# Antibody Fv variants against a Sphingomonas UrcA family protein

The binder covers a mostly helical surface of a UrcA family protein from Sphingomonas. Valine, leucine, isoleucine and threonine side chains make up much of this patch, alongside several arginines and an aspartate.

Target sequence: MILVSLMLALALAPPPSNGTPPAKAAWESCLQTFAQVESLGSKSDVTIAVGALAACSSDRDRYTKSLIREAGASPQTGQTAIERAQKQIAADQRDLTIRLLSFIRRARRT

Starting Fv: VH: QVQLVQSGAEVKKPGASVKVSCKAFGYTFTFSLLHWVRQAPGQGLEWVGWIFPYNGTTNYAQKFQGRVTMTRDTSISTAYMELSRLRSDDTAVYYCARLDTNELYFDIWGQGTMVTVSS VL: DIQMTQSPSSVSASVGDRVTIACRASESIGTELNWYQQRPGKAPQLLIYAASKLHSGVPSRFSGSGSGTDFTLTINSLQPEDFATYYCQQPDLLSSTFGGGTKLEIK

Predicted starting complex, target first:
């Protein structure tokens, strides 16, 4: 059931933006797929958003680790590059949270 | 009983900053968006923005971008709105309001905080 | 941003009257429109959400209608407690806007 719904929701999801890192796109795809499926049920919009953010934490962690690994690969930029990557991750989480809330609302409109 | 309790009235000079608090009672603070709305004396309601206490995400009305900062402390179920570089036309009652969990409306409002900006 | 134009800015009426307040959006908002009542010195209180749905505890003399860009709040058989200011709101999470308000005064 959930696998079939996940496959259908992925087919309906918008493509990732040009220039979006693959791991970030996977994180957003997880959030939207979870929210699409849960929007068919009776949970509140905000409860769905909390659930999606928690359920997709593995994709968030994978993206986070990829940015830290990339930043740490350059010895001359090590600590500063890692701090910049962490600020980017916080900004991306804010962006995806806003997009998630909008997505749930639009999925439930008539 | 669900309620929002705001900090007391503030008097400020132009150019200063003000930080208003909003403490939540009787519901799970992190599971609801918390909005800020202001009302100048004798004027209408003006939306300022919201914070999502779950992860601290904020969204501000364009008019306040660069001057407003919304934060929260989940350990004491409290949200904050800070407005900087105050002007006399920032004089208003500032409300916090909880977004309903299912529908797009404000179901619980704080009592309001009067902020007066005068030289 | 979606501009909300509310009319009239004030209306004078007597207890028992029927009053109609209009709200117009600058672009279609479907049925995503709320009505709030504000008594002097108090925070606003929700009356109507989703254009026509009565919030719990709101008297049935209040009703809302409309879709798209044109919306109406109607108060049938005005009561003394209904003399207040009324606001419409389009509640979009990216940019929410209120109408300018309608003050309902006793004649």
């Amino acid at each position: 059931m959930i696998l079939v719904s996940l496959m259908l929701a992925l087919a309906l999801a918008p493509p990732p933006s040009n220039g979006t890192p693959p791991a970030k796109a996977a994180w957003e795809s997880c959030l939207q797929t979870f929210a699409q499926v849960e929007s068919l049920g009776s949970k509140s919009d905000v409860t769905i958003a909390v659930g999606a953010l928690a359920a997709c934490s593995s994709d968030r962690d994978r993206y986070t680790k990829s940015l830290i690994r990339e930043a740490g690969a350059s010895p001359q930029t090590g600590q500063t590059a890692i701090e910049r990557a962490q600020k980017q991750i916080a900004a991306d989480q804010r962006d995806l949270t806003i997009r998630l809330l909008s997505f749930i609302r639009r999925a439930r409109r008539t | 009983q669900v309620q929002l309790v705001q900090s007391g009235a503030e008097v400020k000079k132009p150019g200063a900053s003000v930080k208003v608090s909003c403490k939540a009672f009787g519901y799970t603070f992190t599971f609801s968006l918390l909005h800020w709305v202001r009302q100048a004396p004798g004027q209408g309601l003006e939306w300022v923005g919201w914070i999502f206490p779950y992860n601290g995400t904020t969204n501000y009305a364009q008019k306040f971008q660069g001057r407003v900062t919304m934060t929260r402390d989940t350990s004491i179920s409290t949200a904050y709105m800070e407005l900087s570089r105050l002007r006399s036309d920032d004089t208003a009652v500032y409300y916090c309001a909880r977004l309903d969990t299912n529908e797009l409306y404000f179901d619980i409002w704080g009592q309001g905080t009067m902020v007066t900006v005068s030289s | 941003d979606i501009q909300m134009t509310q009319s009239p800015s004030s209306v004078s009426a007597s207890v028992g009257d029927r009053v109609t307040i209009a709200c117009r959006a600058s672009e279609s908002i479907g049925t995503e429109l709320n009505w709030y009542q504000q008594r002097p010195g108090k925070a606003p209180q929700l009356l109507i959400y989703a254009a026509s749905k009565l919030h719990s505890g709101v008297p049935s003399r209040f009703s809302g209608s409309g879709s798209g860009t044109d919306f109406t709040l109607t108060i049938n058989s005005l009561q003394p407690e209904d003399f207040a200011t009324y606001y419409c709101q389009q509640p979009d999470l990216l940019s929410s806007t209120f109408g300018g308000g309608t003050k309902l005064e006793i004649k």

All structures here are computed, and each change in binding is a prediction drawn from the modelled interface, not a measurement. Binder residues carry H: (heavy chain) or L: (light chain), and target residues have no prefix. Numbering is sequential along each chain. Each round makes one replacement in the running best, which changes only when a replacement is carried forward.

## Round 1: H:Thr57 to Asp

H:Thr57, in CDR-H2, rests against Arg94, Thr97 and Ile98. After replacement with Asp, the binder is predicted to bind far more loosely. No reliable complex emerges. Despite the nearby arginine, a carboxylate is probably costly to bury against Ile98.

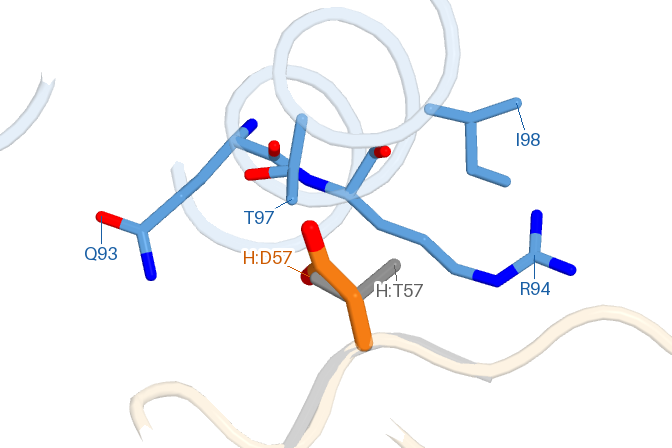
H:Thr57 (gray) to Asp (orange), overlaid on the earlier pose, with target Gln93, Arg94, Thr97 and Ile98 in blue. Dashes in these pictures mark polar contacts in a single prediction; the discussion ignores those that don't recur across predictions.

## Round 2: H:Asn59 to His

H:Asn59, also in CDR-H2, only grazes Arg94 and Ile98. His at this position yields a much looser predicted binder, with no dependable placement on the target. The ring may be too bulky for the space beside Arg94.

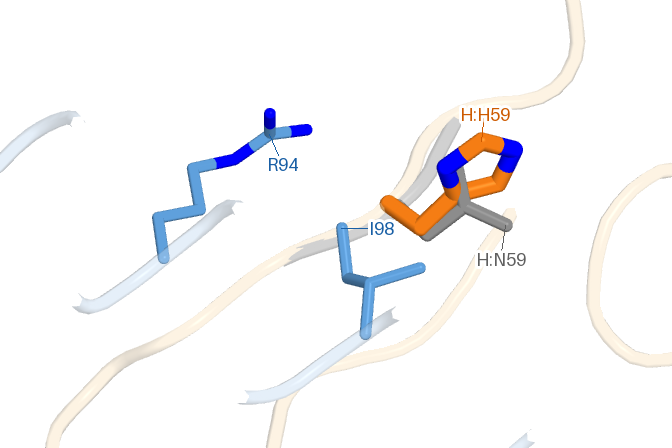
H:Asn59 to His, overlaid on the earlier pose, with Arg94 and Ile98.

## Round 3: L:Glu32 to Gln

L:Glu32, in CDR-L1, forms salt bridges with Arg105 and Arg109. Against the running best, the Gln variant is predicted to be far worse, and its pose is uncertain. Gln keeps the shape but drops the charge, suggesting that this arginine pair needs an acidic partner.

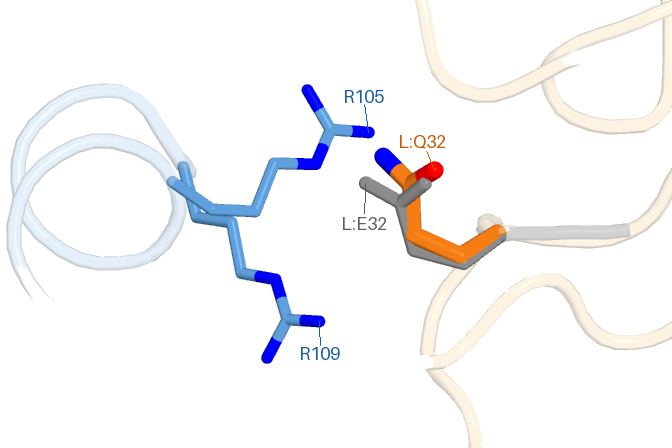
L:Glu32 to Gln, overlaid on the earlier pose, with Arg105 and Arg109.

## Round 4: H:Thr57 to Trp

H:Thr57 lies against Arg94, Thr97 and Ile98. If it becomes Trp, the binder is expected to bind much less strongly. No convincing complex results. The indole probably overfills a site suited to a compact, uncharged residue.

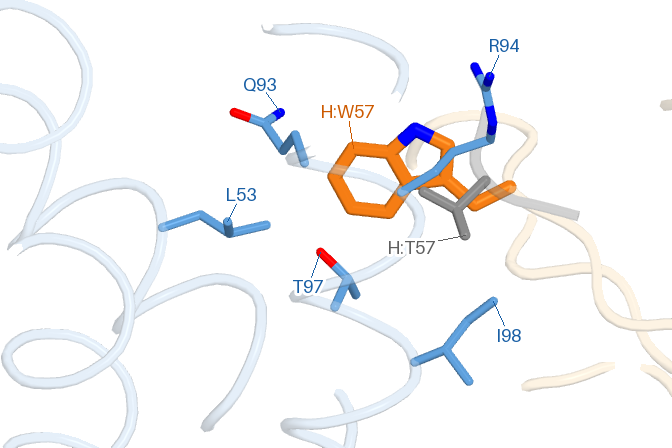
H:Thr57 to Trp, with Leu53, Gln93, Arg94, Thr97 and Ile98.

## Round 5: H:Asn55 to Leu

H:Asn55, in CDR-H2, hydrogen-bonds to Thr97. The takeaway for Leu here is that predicted binding deteriorates sharply. The Fv cannot be placed reliably, plausibly because Leu, though similar in size, offers the threonine no polar partner.

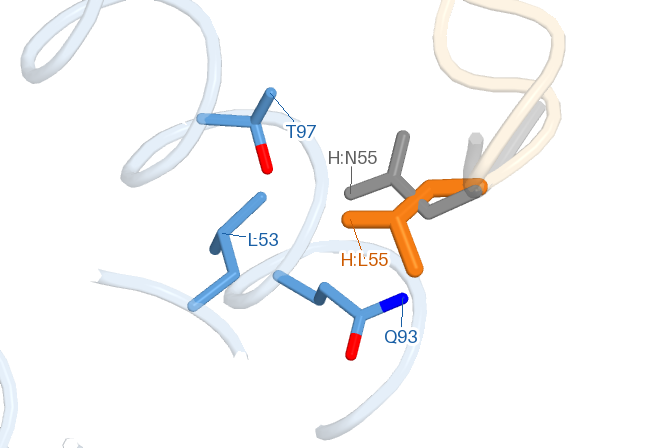
H:Asn55 to Leu, overlaid on the earlier pose, with Leu53, Gln93 and Thr97.

## Round 6: H:Ser32 to Gly

H:Ser32, in CDR-H1, brushes Val46. After replacement with Gly, the binder is predicted to bind more tightly, and the change is carried forward.

Gly makes equally faint contact, but the interface shifts around it. H:Phe31 gains contact with Thr47, H:Trp50 loses Leu101, and the H:Thr101 backbone loses its hydrogen bond to Ser44. Removing the side chain may give the loop room or flexibility to settle better.

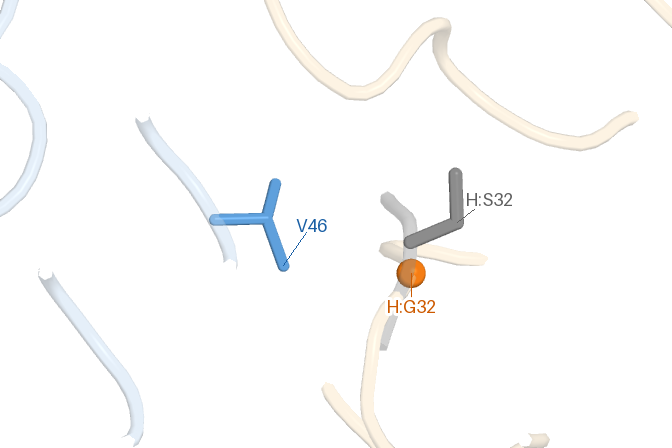
H:Ser32 to Gly, with Val46.

## Round 7: H:Asn102 to Ile

H:Asn102, in CDR-H3, touches Ser44 and hydrogen-bonds to the Asp45 backbone. Compared with the running best, Ile is computed to be far worse, leaving the binding mode unresolved. A branched hydrocarbon cannot make that bond and probably suits this polar edge poorly.

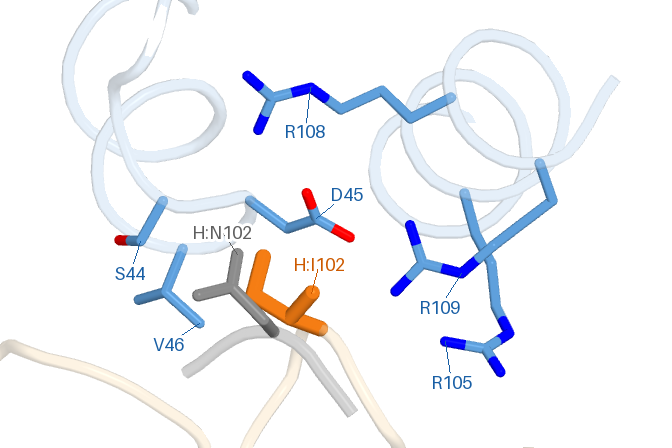
H:Asn102 to Ile, overlaid on the earlier pose, with Ser44, Asp45, Val46 and nearby arginines.

## Round 8: H:Phe106 to Lys

H:Phe106, in CDR-H3, has no consistent contact with the target. If it becomes Lys, the binder is predicted to bind far less strongly. No trustworthy pose results, and target contacts do not explain the loss. An aromatic residue here often supports heavy and light chain pairing, which a charge could disturb.

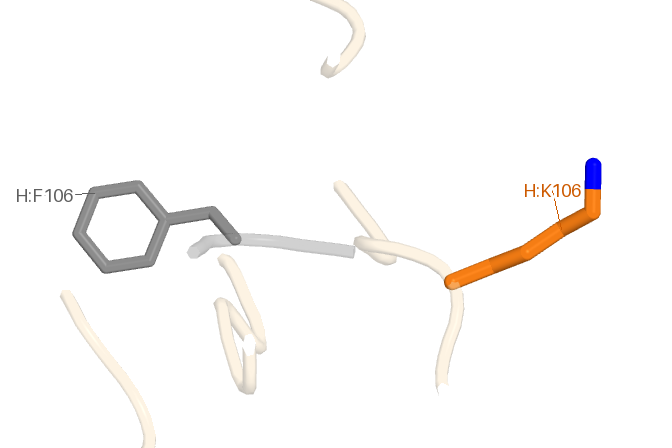
H:Phe106 to Lys, overlaid on the earlier pose, with no target residue close enough to draw.

## Round 9: H:Phe52 to Gln

H:Phe52, in CDR-H2, covers Val46, Val50 and Thr97. With Gln, modelled binding deteriorates greatly, and the complex is poorly defined. A flexible amide presumably cannot replace a broad ring on this largely nonpolar surface.

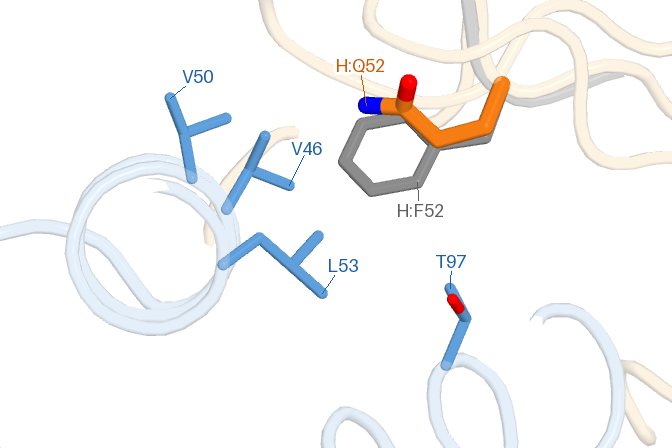
H:Phe52 to Gln, overlaid on the earlier pose, with Val46, Val50, Leu53 and Thr97.

## Round 10: H:Gly32 to Trp

H:Gly32 just reaches Val46. After replacement with Trp, the binder is expected to bind much more loosely, with no clear docking position. The order of Gly, then Ser, then Trp suggests that there is little room here.

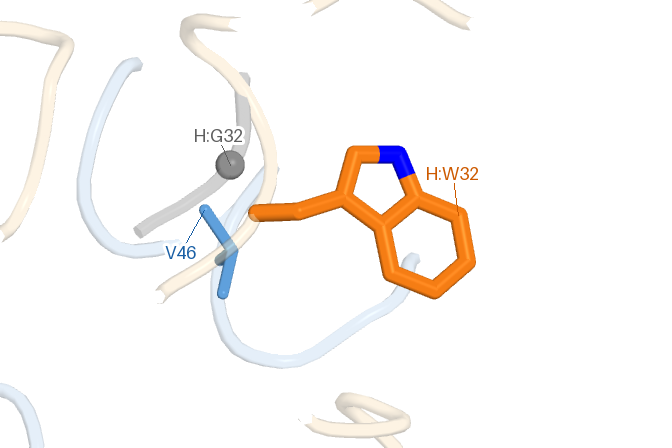
H:Gly32 to Trp, with Val46.

## Round 11: H:Phe52 to Pro

The H:Phe52 ring meets Val46, Val50 and Thr97. Pro, placed here, yields a far looser predicted binder without a credible pose. Although nonpolar, Pro probably reaches too little of the patch and may distort the loop.

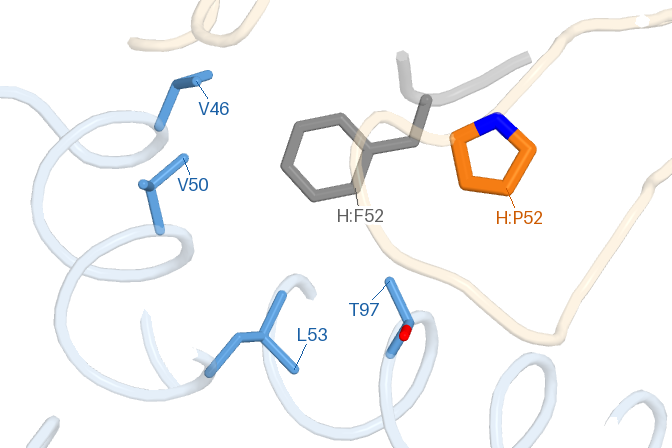
H:Phe52 to Pro, with Val46, Val50, Leu53 and Thr97.

## Round 12: H:Leu33 to Phe

H:Leu33, in CDR-H1, sits against Leu101. Relative to the running best, the prediction for Phe is far worse.

The ring touches both Thr97 and Leu101, while H:Asn59 gains contact with Arg94 and L:Leu93 with Ile98. However, H:Asn55 loses its hydrogen bond to Thr97, H:Thr57 leaves that same residue, and the H:Thr58 backbone loses its bond to Arg94. The larger side chain appears to make its new contact by displacing CDR-H2.

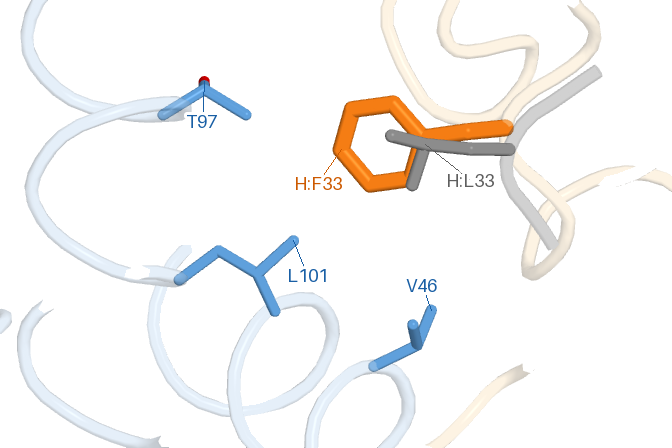
H:Leu33 to Phe, with Val46, Thr97 and Leu101.

## Round 13: H:Thr101 to Ala

H:Thr101, in CDR-H3, makes backbone-to-backbone hydrogen bonds with Asp45 and Val46. If it becomes Ala, the binder is expected to bind more strongly, so this replacement is carried forward.

Both bonds persist, while the H:Thr58 backbone bond to Arg94 disappears. These contacts do not explain the gain, though a smaller, unbranched residue may fit more easily where the backbones meet.

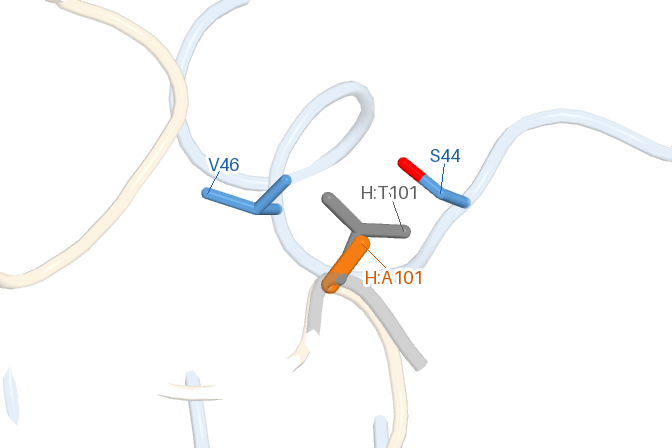
H:Thr101 to Ala, with Ser44 and Val46.

## Round 14: H:Phe52 to Pro

With H:Ala101 in place, H:Phe52 contacts Leu53 as well as Val46, Val50 and Thr97. The takeaway for Pro in this background is that predicted binding again deteriorates sharply. No reliable pose forms, reinforcing the inference that this patch needs a broad ring.

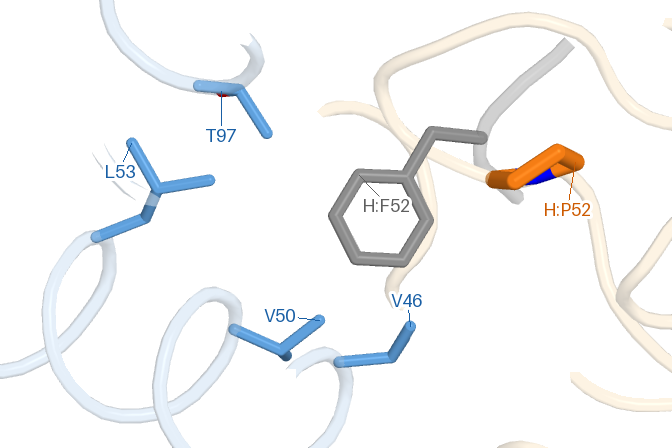
H:Phe52 to Pro, with Val46, Val50, Leu53 and Thr97.

## Round 15: H:Asn59 to Trp

H:Asn59 now lies against Arg94 and hydrogen-bonds to it. After replacement with Trp, the binder is predicted to bind far more loosely, and its placement is uncertain. As with His, a ring probably crowds a site that accommodates a small amide.

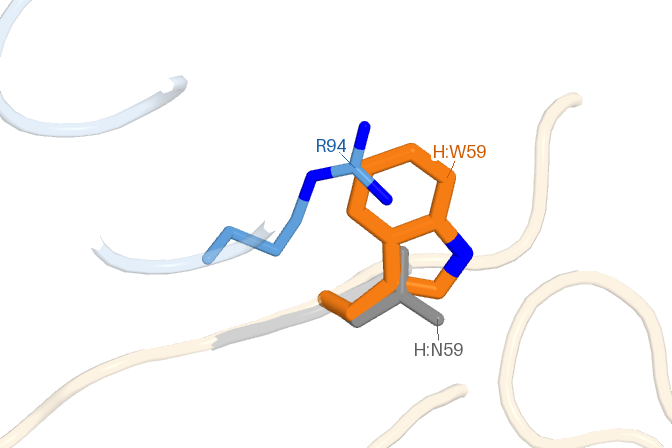
H:Asn59 to Trp, overlaid on the earlier pose, with Arg94.

## Round 16: H:Phe31 to Leu

H:Phe31, in CDR-H1, touches Thr47 and Val50. Leu here yields a binder predicted to be about equivalent to the running best, so Phe stays. Leu keeps Val50 but gives up Thr47, suggesting that nonpolar cover for Val50 is sufficient.

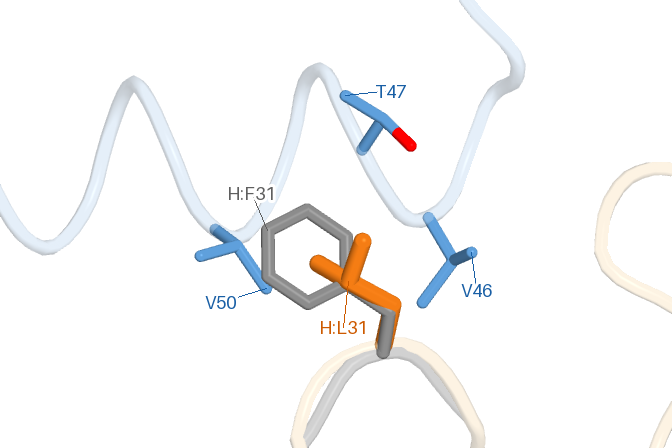
H:Phe31 to Leu, with Val46, Thr47 and Val50.

## Round 17: H:Trp50 to Ser

H:Trp50, in CDR-H2, leans on Ile98. Set against the running best, Ser is computed to be far worse.

Ser makes no lasting target contact. H:Leu33 moves from Leu101 to Val46 and H:Ala101 loses both backbone bonds, although the H:Thr58 bond to Arg94 returns. The indole probably both covers Ile98 and holds neighboring loops in position.

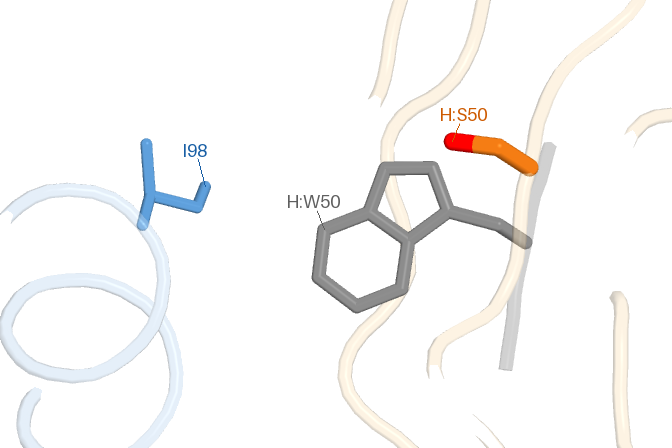
H:Trp50 to Ser, with Ile98.

## Round 18: H:Leu104 to Tyr

H:Leu104, in CDR-H3, rests on Arg105. If it becomes Tyr, the binder is predicted to bind more strongly, and the replacement is carried forward.

Tyr keeps the Arg105 contact and also touches and hydrogen-bonds to Asp45. The L:Pro91 backbone gains a bond to Arg105, and H:Ala101 settles against Val46, while H:Ala101 and H:Asn102 lose their bonds to the target backbone. A ring tipped with a hydroxyl plausibly suits this charged edge better than Leu does.

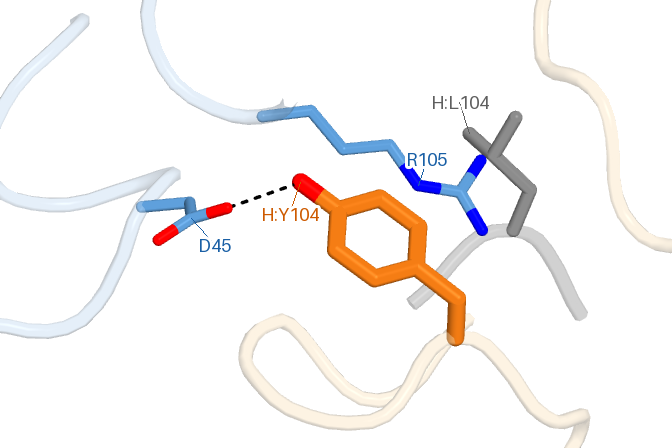
H:Leu104 to Tyr, with Asp45 and Arg105.

## What the target wants

The best design overall combines H:Ser32 to Gly, H:Thr101 to Ala and H:Leu104 to Tyr. Its interface is modelled with confidence, and its predicted binding is far better than that of the start.

Final Fv: VH: QVQLVQSGAEVKKPGASVKVSCKAFGYTFTFGLLHWVRQAPGQGLEWVGWIFPYNGTTNYAQKFQGRVTMTRDTSISTAYMELSRLRSDDTAVYYCARLDANEYYFDIWGQGTMVTVSS VL: DIQMTQSPSSVSASVGDRVTIACRASESIGTELNWYQQRPGKAPQLLIYAASKLHSGVPSRFSGSGSGTDFTLTINSLQPEDFATYYCQQPDLLSSTFGGGTKLEIK

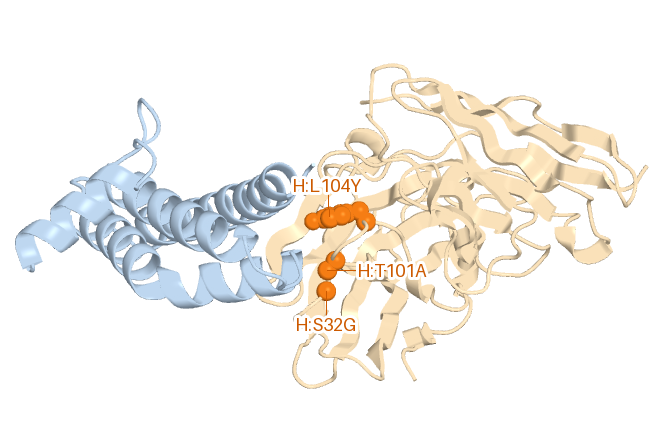
The final complex, with the target pale blue, the binder pale orange and side chains that differ from the start as orange spheres.

The predictions favor aromatic cover for the nonpolar patch: H:Phe52 over Val46, Val50 and Thr97, and H:Trp50 over Ile98 and Leu101. H:Tyr54 also contacts Val50 and Leu53, but is untested. Leu is preferred to Phe at H:33, whereas either serves at H:31.

Around that patch, they favor matched polar partners: acidic L:Glu32 for Arg105 and Arg109, H:Asn55 for Thr97, H:Asn102 beside Ser44, and H:Tyr104 across Asp45 and Arg105. Compact residues fare best at the remaining contact positions, namely Gly at H:32, Ala at H:101, Thr at H:57 and Asn at H:59.

The predictions argue against added bulk at H:32, H:33, H:57 or H:59, an acid at H:57, and neutralizing L:Glu32. They also disfavor hydrocarbons in place of H:Asn55 or H:Asn102, and losing the aromatic rings at H:50, H:52 or even H:106, which does not consistently touch the target.